A nanobody against Enhancer of rudimentary

A tyrosine sits on a helix of Enhancer of rudimentary (erh) from Anaeramoeba flamelloides, in a site that mixes hydrophobic, acidic and polar side chains.

The target's sequence: MSKREKHTILLLQISENRSSRTYYDYPTVTAAMNGICSIFEQKLREHTKNRNVEYDTEDINYFLDNITDISCLVLDFETNQYSPRSRNWIKERLKKHLIKISRRNENY

The starting nanobody: EVQLVESGGGLVQPGRSLTLSCAASGFTFNFPYVGWYRQAPGKQRELVAAIILKNTNDADSVKGRFTISRDNAKNSIYLQMNSLRPEDTALYYCAAQSWRTDFDYWGQGTQVTVSS

Predicted starting complex, target first:
């Protein structure tokens, strides 16, 4: 059952200004987690000469805790409705995601 | 209200060292970006050194001579300036940026003059 894809809508407001509210849609939760990493990396690149920025899980959690609002809507296949997911849910899923990617990139 | 206050400027001879401090007053702040900028008379303000989380970004003209650091427990940002040169003469500003606000916070500046 490769149809475990869950369409995911990321709701994001980085600054206090309500005009900074935006959304992104992704075909899966995994794609949404990659998307969050890309957004964070772009914020870091705005302030450094290097294209390759260094960060760890604590840095991205700090980012998530210090933006105005973040949540997502994840498609529930059984009800065909979107289930809201909190900032804390996103942090936990992102932590697991980053650990999994780190293990894949190691030569073991 | 958050305010940034620089101190430690002054008149120093070439080759000497000076430490600038920047303290936040008011509420405790937690800024992902903090930096030191300088502006010489008739010139544009330029970045000297900055910290974004764990990453540093130093201007080429001060590379190896100046070191930025922060002490979050004291809400303070420092600039250690070594091997000072006359071209380092400028008004030095502390700055901070939050992801939440659309504007940056700036200090009033502290004058550094390097001359015989």

Numbering runs sequentially along each chain, without an antibody scheme. Every structure and binding effect here is inferred by computation, not seen in an experiment.

That tyrosine is the target's Y62, and all three of the nanobody's binding loops reach it: CDR1 with N30, CDR2 with L53 and CDR3 with W99. Changes are always in the binder, and each variant is compared with the template, the best design so far.

What happens with F31→V/N57→D/A59→E/R100→G? Binder F31 and A59 only brush target Y62 and K49, respectively. Binder N57 meets target H47 and T48, and R100 in CDR3 lies against target E16, N66 and I67. The modelled interaction gets weaker. No reliable pose emerges, so the cause is uncertain, though glycine removes a long side chain and may loosen CDR3.

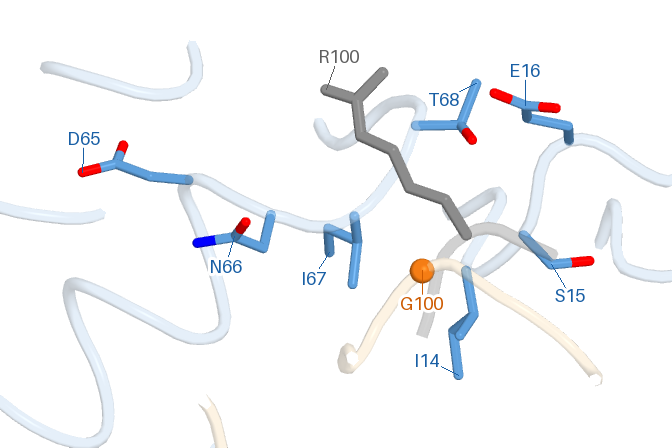
R100→G near target E16, N66 and I67, with the old side chain gray, the new residue orange and the target blue. Dashes in these pictures mark polar contacts in a single prediction; some don't hold up in repeat predictions, and the text doesn't count them.

What does W99→F do in CDR3, where tryptophan rests on target F40, Y62 and F63? This variant is predicted to bind more weakly. Phenylalanine keeps Y62 and F63 and reaches target N66, but loses F40. The smaller ring probably covers this aromatic patch less fully.

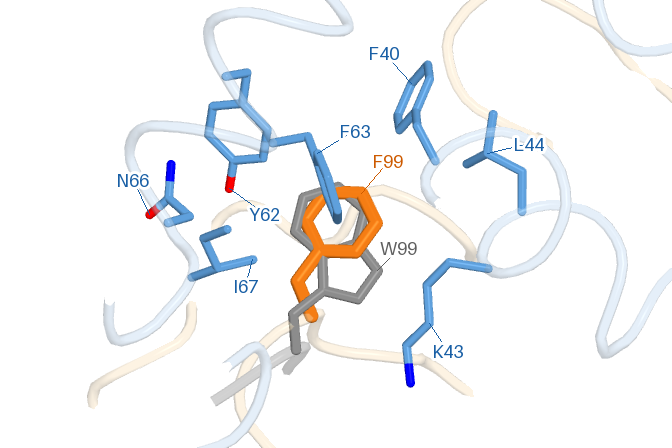
W99→F among target F40, Y62, F63 and N66.

How about N30→F/Y33→T/N57→E/A59→K? In CDR1, N30 contacts target Y62 and Y33 leans on target H47. In CDR2, N57 hydrogen-bonds to the H47 backbone, and A59 grazes target K49. The set is predicted to destabilize the complex. F30 meets target Y62 and N66, and E57 bonds to target T48, but T33 hardly reaches H47 and K59 finds no partner. Binder L53 and W99 also leave Y62, and binder K54 loses its salt bridge to target D59, suggesting a widely disturbed fit.

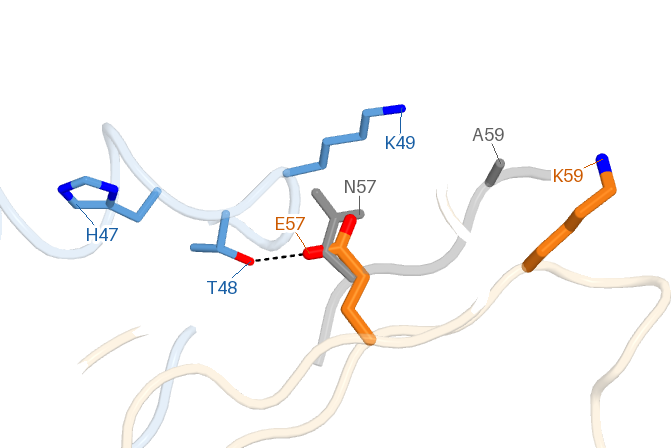
N57→E/A59→K beside target H47, T48 and K49.

What follows from I52→L, which moves a branch of the CDR2 side chain lying on target L44 and H47? Predicted binding stays about the same, and so does the template. Leucine adds target T48, perhaps offset by losses nearby, including the bond from binder N57 to the H47 backbone.

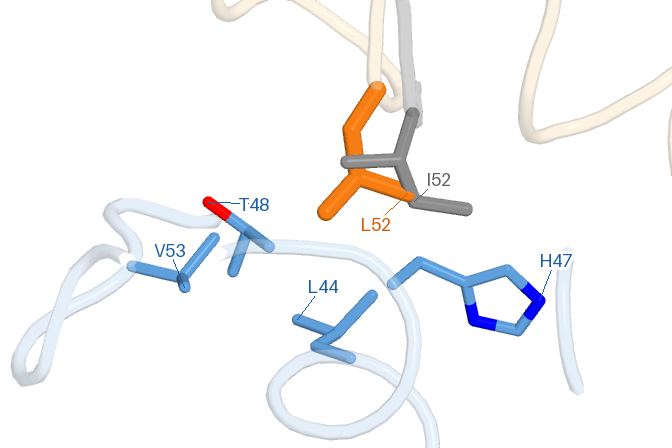
I52→L with target L44, H47 and T48.

What would you expect of P32→M/I52→S/K54→H/R100→Y? Binder P32 skims target Y62, I52 covers target L44 and H47, K54 forms salt bridges with target D56 and D59, and R100 pairs backbones with target E16. The modelled interaction gets much weaker, leaving no trustworthy pose. A mostly neutral histidine would replace lysine poorly beside acids, but any of these changes could contribute.

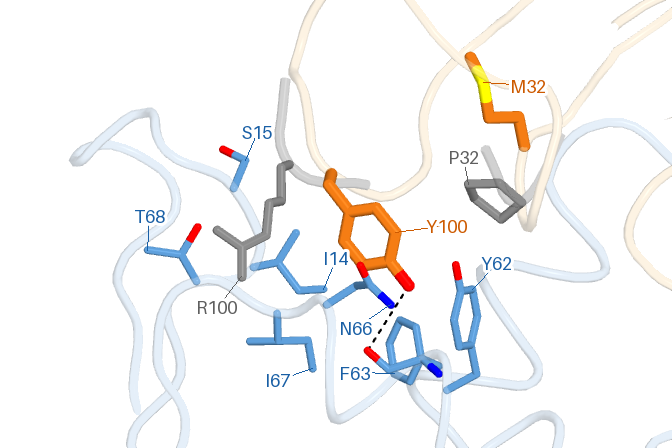
R100→Y/P32→M near target Y62, N66 and I67.

And N30→S/I52→R/N55→P/N57→R? The original residues contact target Y62, L44 and H47, the E54 backbone, and H47 and T48, in that order. This variant is predicted to bind far more weakly, and cannot be placed with confidence. Arginine at 52 brings bulk and charge to a hydrophobic contact, while proline constrains CDR2. Both are plausible causes.

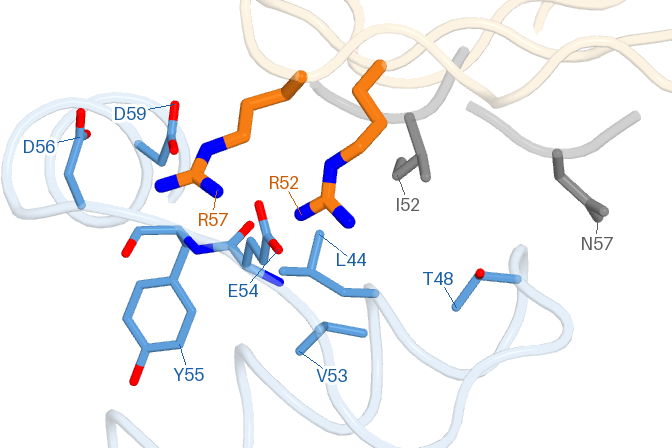
I52→R/N57→R laid onto the template's pose, near target L44, T48 and V53.

What does removing a charge do in D102→N, where the CDR3 aspartate hydrogen-bonds to target S15 and N17? The change is predicted to destabilize the complex, and the pose becomes uncertain. Since the shapes are so similar, the likely explanation is that a carboxylate accepts these hydrogen bonds better than an amide.

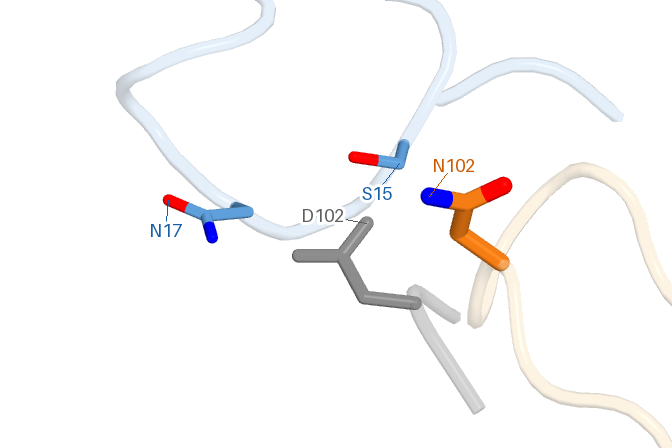
D102→N beside target S15 and N17.

Where does W99→N lead, with an amide replacing the ring on target F40, Y62 and F63? The modelled interaction becomes far weaker, with no dependable pose. A small polar group presumably cannot cover the patch, which fits the smaller penalty for phenylalanine.

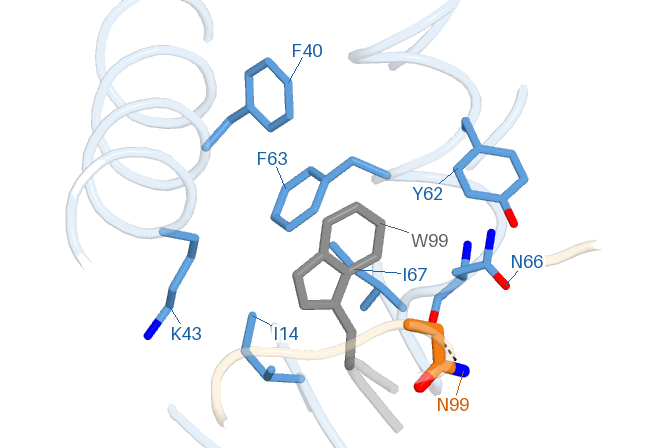
W99→N facing target F40, Y62 and F63.

How does N55→H fare, given that this CDR2 asparagine bonds to the backbone of target E54? The variant is expected to bind more weakly. Histidine keeps that bond, but binder I52 loses its packing against target H47, and binder N57 its bond to the H47 backbone. The bulkier ring may displace its neighbours.

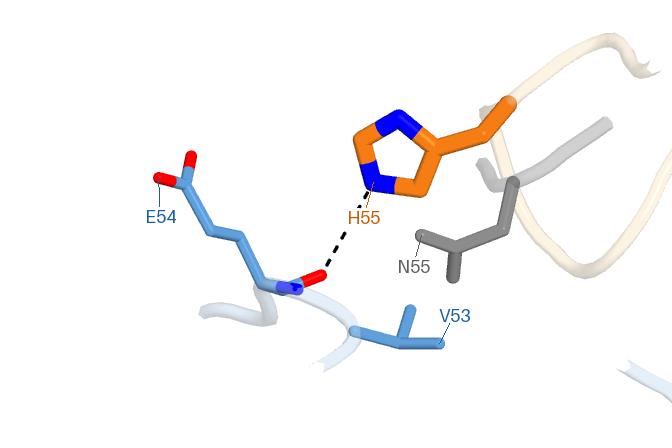
N55→H next to target V53 and E54.

What comes of N57→D/D58→Y/W99→F/D104→P? Binder N57 meets target H47 and T48, the backbone of D58 bonds to target K49, W99 fills the aromatic patch, and D104 in CDR3 has no lasting contact. The variant is predicted to bind much more tightly and becomes the template, carrying all four changes forward.

D57 now rests against K49 and bonds to its backbone, placing an acid by a lysine. Y58 only skims K49, F99 sits on target Y62 and F63, and P104 stays off the target. Binder K54, N55 and R100 gain contacts, while L53 and Q97 lose some. No single change earns the credit, but because W99→F was unfavourable alone, its companions probably compensate for it or alter its setting.

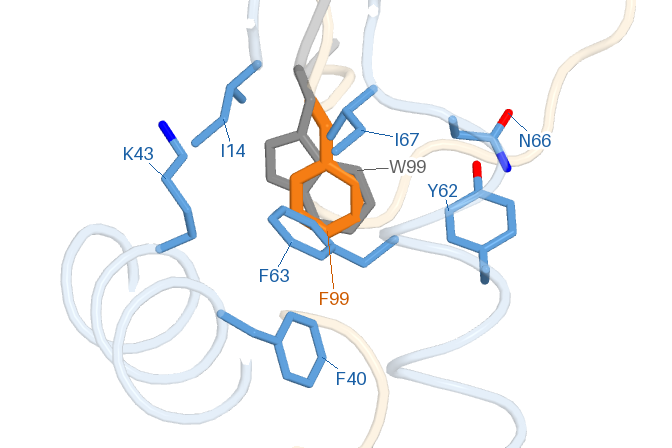
W99→F with target F40, K43, Y62 and F63.

What about P32→F/I52→A/Q97→K/T101→E? Binder P32 now lies on target Y62 and I52 on target L44, H47 and T48, while Q97 and T101 in CDR3 graze target H47 and S15. The modelled interaction is essentially unchanged, and the template stays. F32 and K97 engage H47, A52 retains only faint contact, and K97 and E101 approach like charges, target K43 and E16. Gains and costs may cancel.

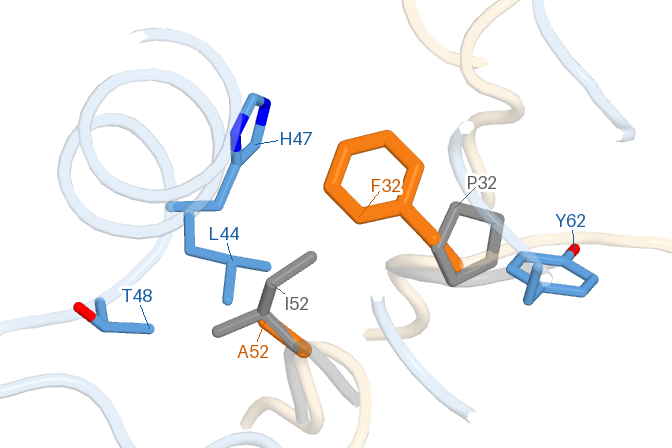
I52→A/P32→F around target L44, H47, T48 and Y62.

What does P32→F do alone, replacing the proline against target Y62? Predicted binding holds level, so proline is retained. The new ring lies on target K43, L44 and H47, but binder K54 loses packing and binder D57 its bond to the target K49 backbone. CDR1 seems to gain at the expense of CDR2.

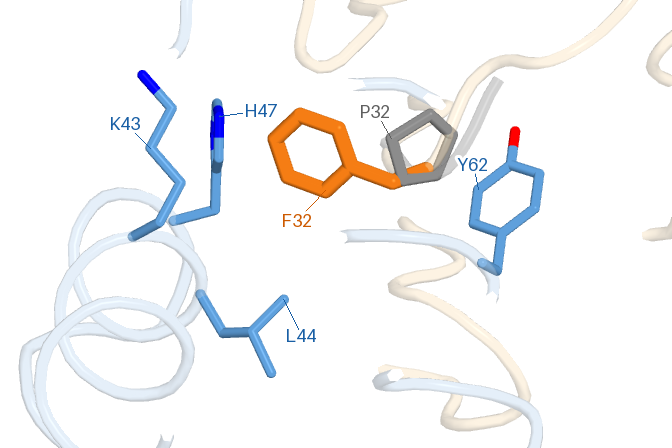
P32→F near target K43, L44, H47 and Y62.

How does the complex respond to R100→V? The arginine pairs backbones with target E16, lies along E16 and I67, and bonds to the backbone of target N66. The change is predicted to destabilize it greatly. Valine touches only N66, and binder D102 loses its bond to target S15. A short, branched residue probably can neither span this surface nor hold CDR3 in the same shape.

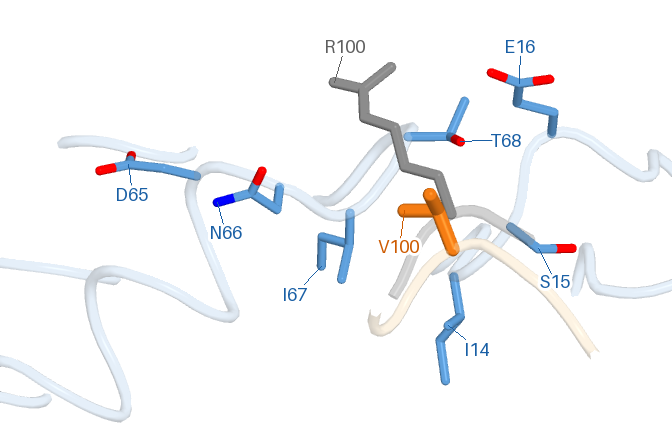
R100→V beside target S15, E16, N66 and I67.

What of T28→L, at a CDR1 position with no persistent target contact? The modelled interaction gets stronger, and L28 joins the template. Leucine does not engage the target either, so direct contact cannot explain this. Neighbouring F29, however, now packs against target Y62 and bonds to it through the backbone, and binder L53 regains Y62, although some packing is lost elsewhere. A shift in CDR1 is a reasonable inference.

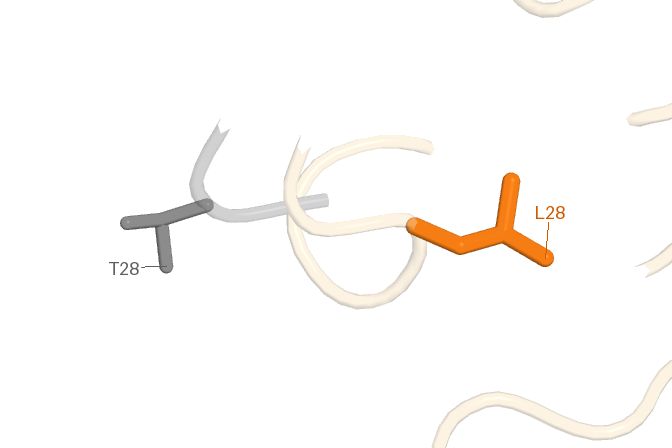
T28→L, with the old binder laid onto the new pose and no target residue close enough to draw.

What happens with L28→I/D57→Y/Y58→D/T101→S? Binder L28 is off the target, D57 and the backbone of Y58 both bond to target K49, and T101 brushes target S15. This variant is predicted to bind much more weakly. Y57 moves to target R51 and D58 has no steady partner, while I28 and S101 touch as little as their predecessors. Binder F29 and P32 also leave target Y62. Losing the hold on K49, on Y62 or on both could be responsible.

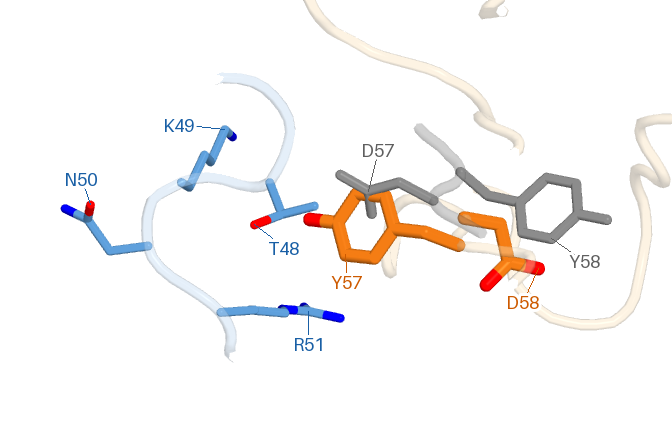
D57→Y/Y58→D along target T48, K49, N50 and R51.

And P32→L/Y33→L/F99→A/R100→T? Binder P32 and Y33 lean on target Y62 and H47, F99 on target K43, Y62 and F63, and R100 engages target E16 and N66. The modelled interaction weakens sharply, and no credible pose remains. The earlier single changes make positions 99 and 100 the likeliest causes.

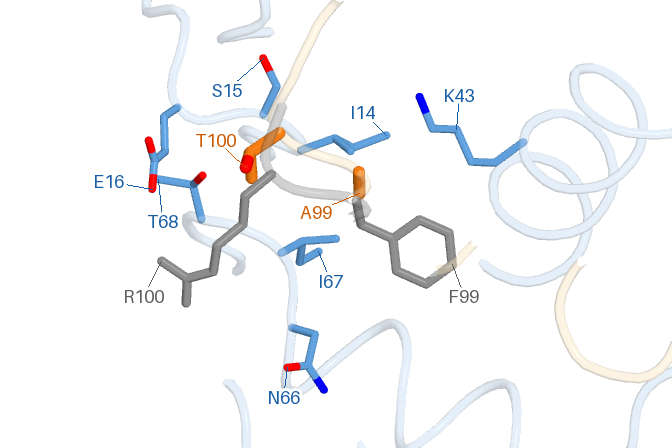
F99→A/R100→T laid onto the template's pose, near target E16, K43 and N66.

What does a longer side chain do in A59→L, where the CDR2 alanine just reaches target K49? The predicted stability of the complex is about the same, and alanine stays. Leucine finds no lasting contact, suggesting that this position lies at the edge of the site.

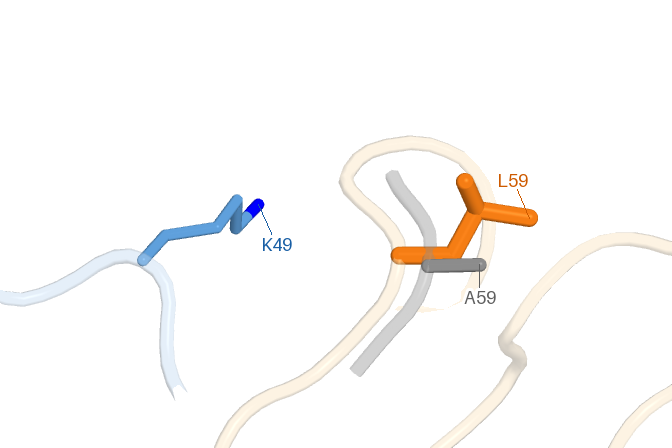
A59→L near target K49.

The best design overall carries T28→L/N57→D/D58→Y/W99→F/D104→P and is predicted to bind far more tightly than the start, with a confidently modelled interface.

Its sequence: EVQLVESGGGLVQPGRSLTLSCAASGFLFNFPYVGWYRQAPGKQRELVAAIILKNTDYADSVKGRFTISRDNAKNSIYLQMNSLRPEDTALYYCAAQSFRTDFPYWGQGTQVTVSS

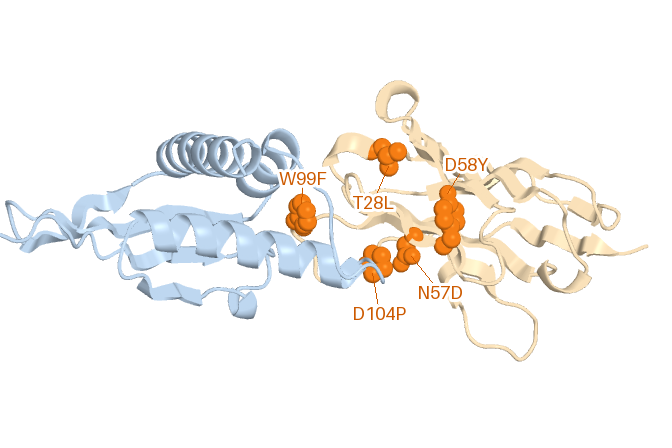
The final complex, with the target pale blue, the binder pale orange and the side chains that differ from the start as orange spheres.

So what does this target want? In CDR3, the predictions favor an aromatic ring at 99 against target Y62 and F63, arginine at 100 along target E16 and N66, and aspartate at 102 for target S15 and N17. In CDR2, they prefer asparagine to histidine at 55. The best model also has hydrophobic residues at 52 and 53, lysine at 54 facing target D56 and D59, and aspartate and tyrosine at 57 and 58 by target K49, though the need for each is not established separately. In CDR1, leucine at 28 is favored, possibly because it settles the loop against target Y62.

The predictions argue against a small polar residue at 99, a short branched one at 100 and a neutral amide at 102. They also give no reward for extra bulk alone at 32 or 59, and a new contact has to be weighed against whatever the other loops give up.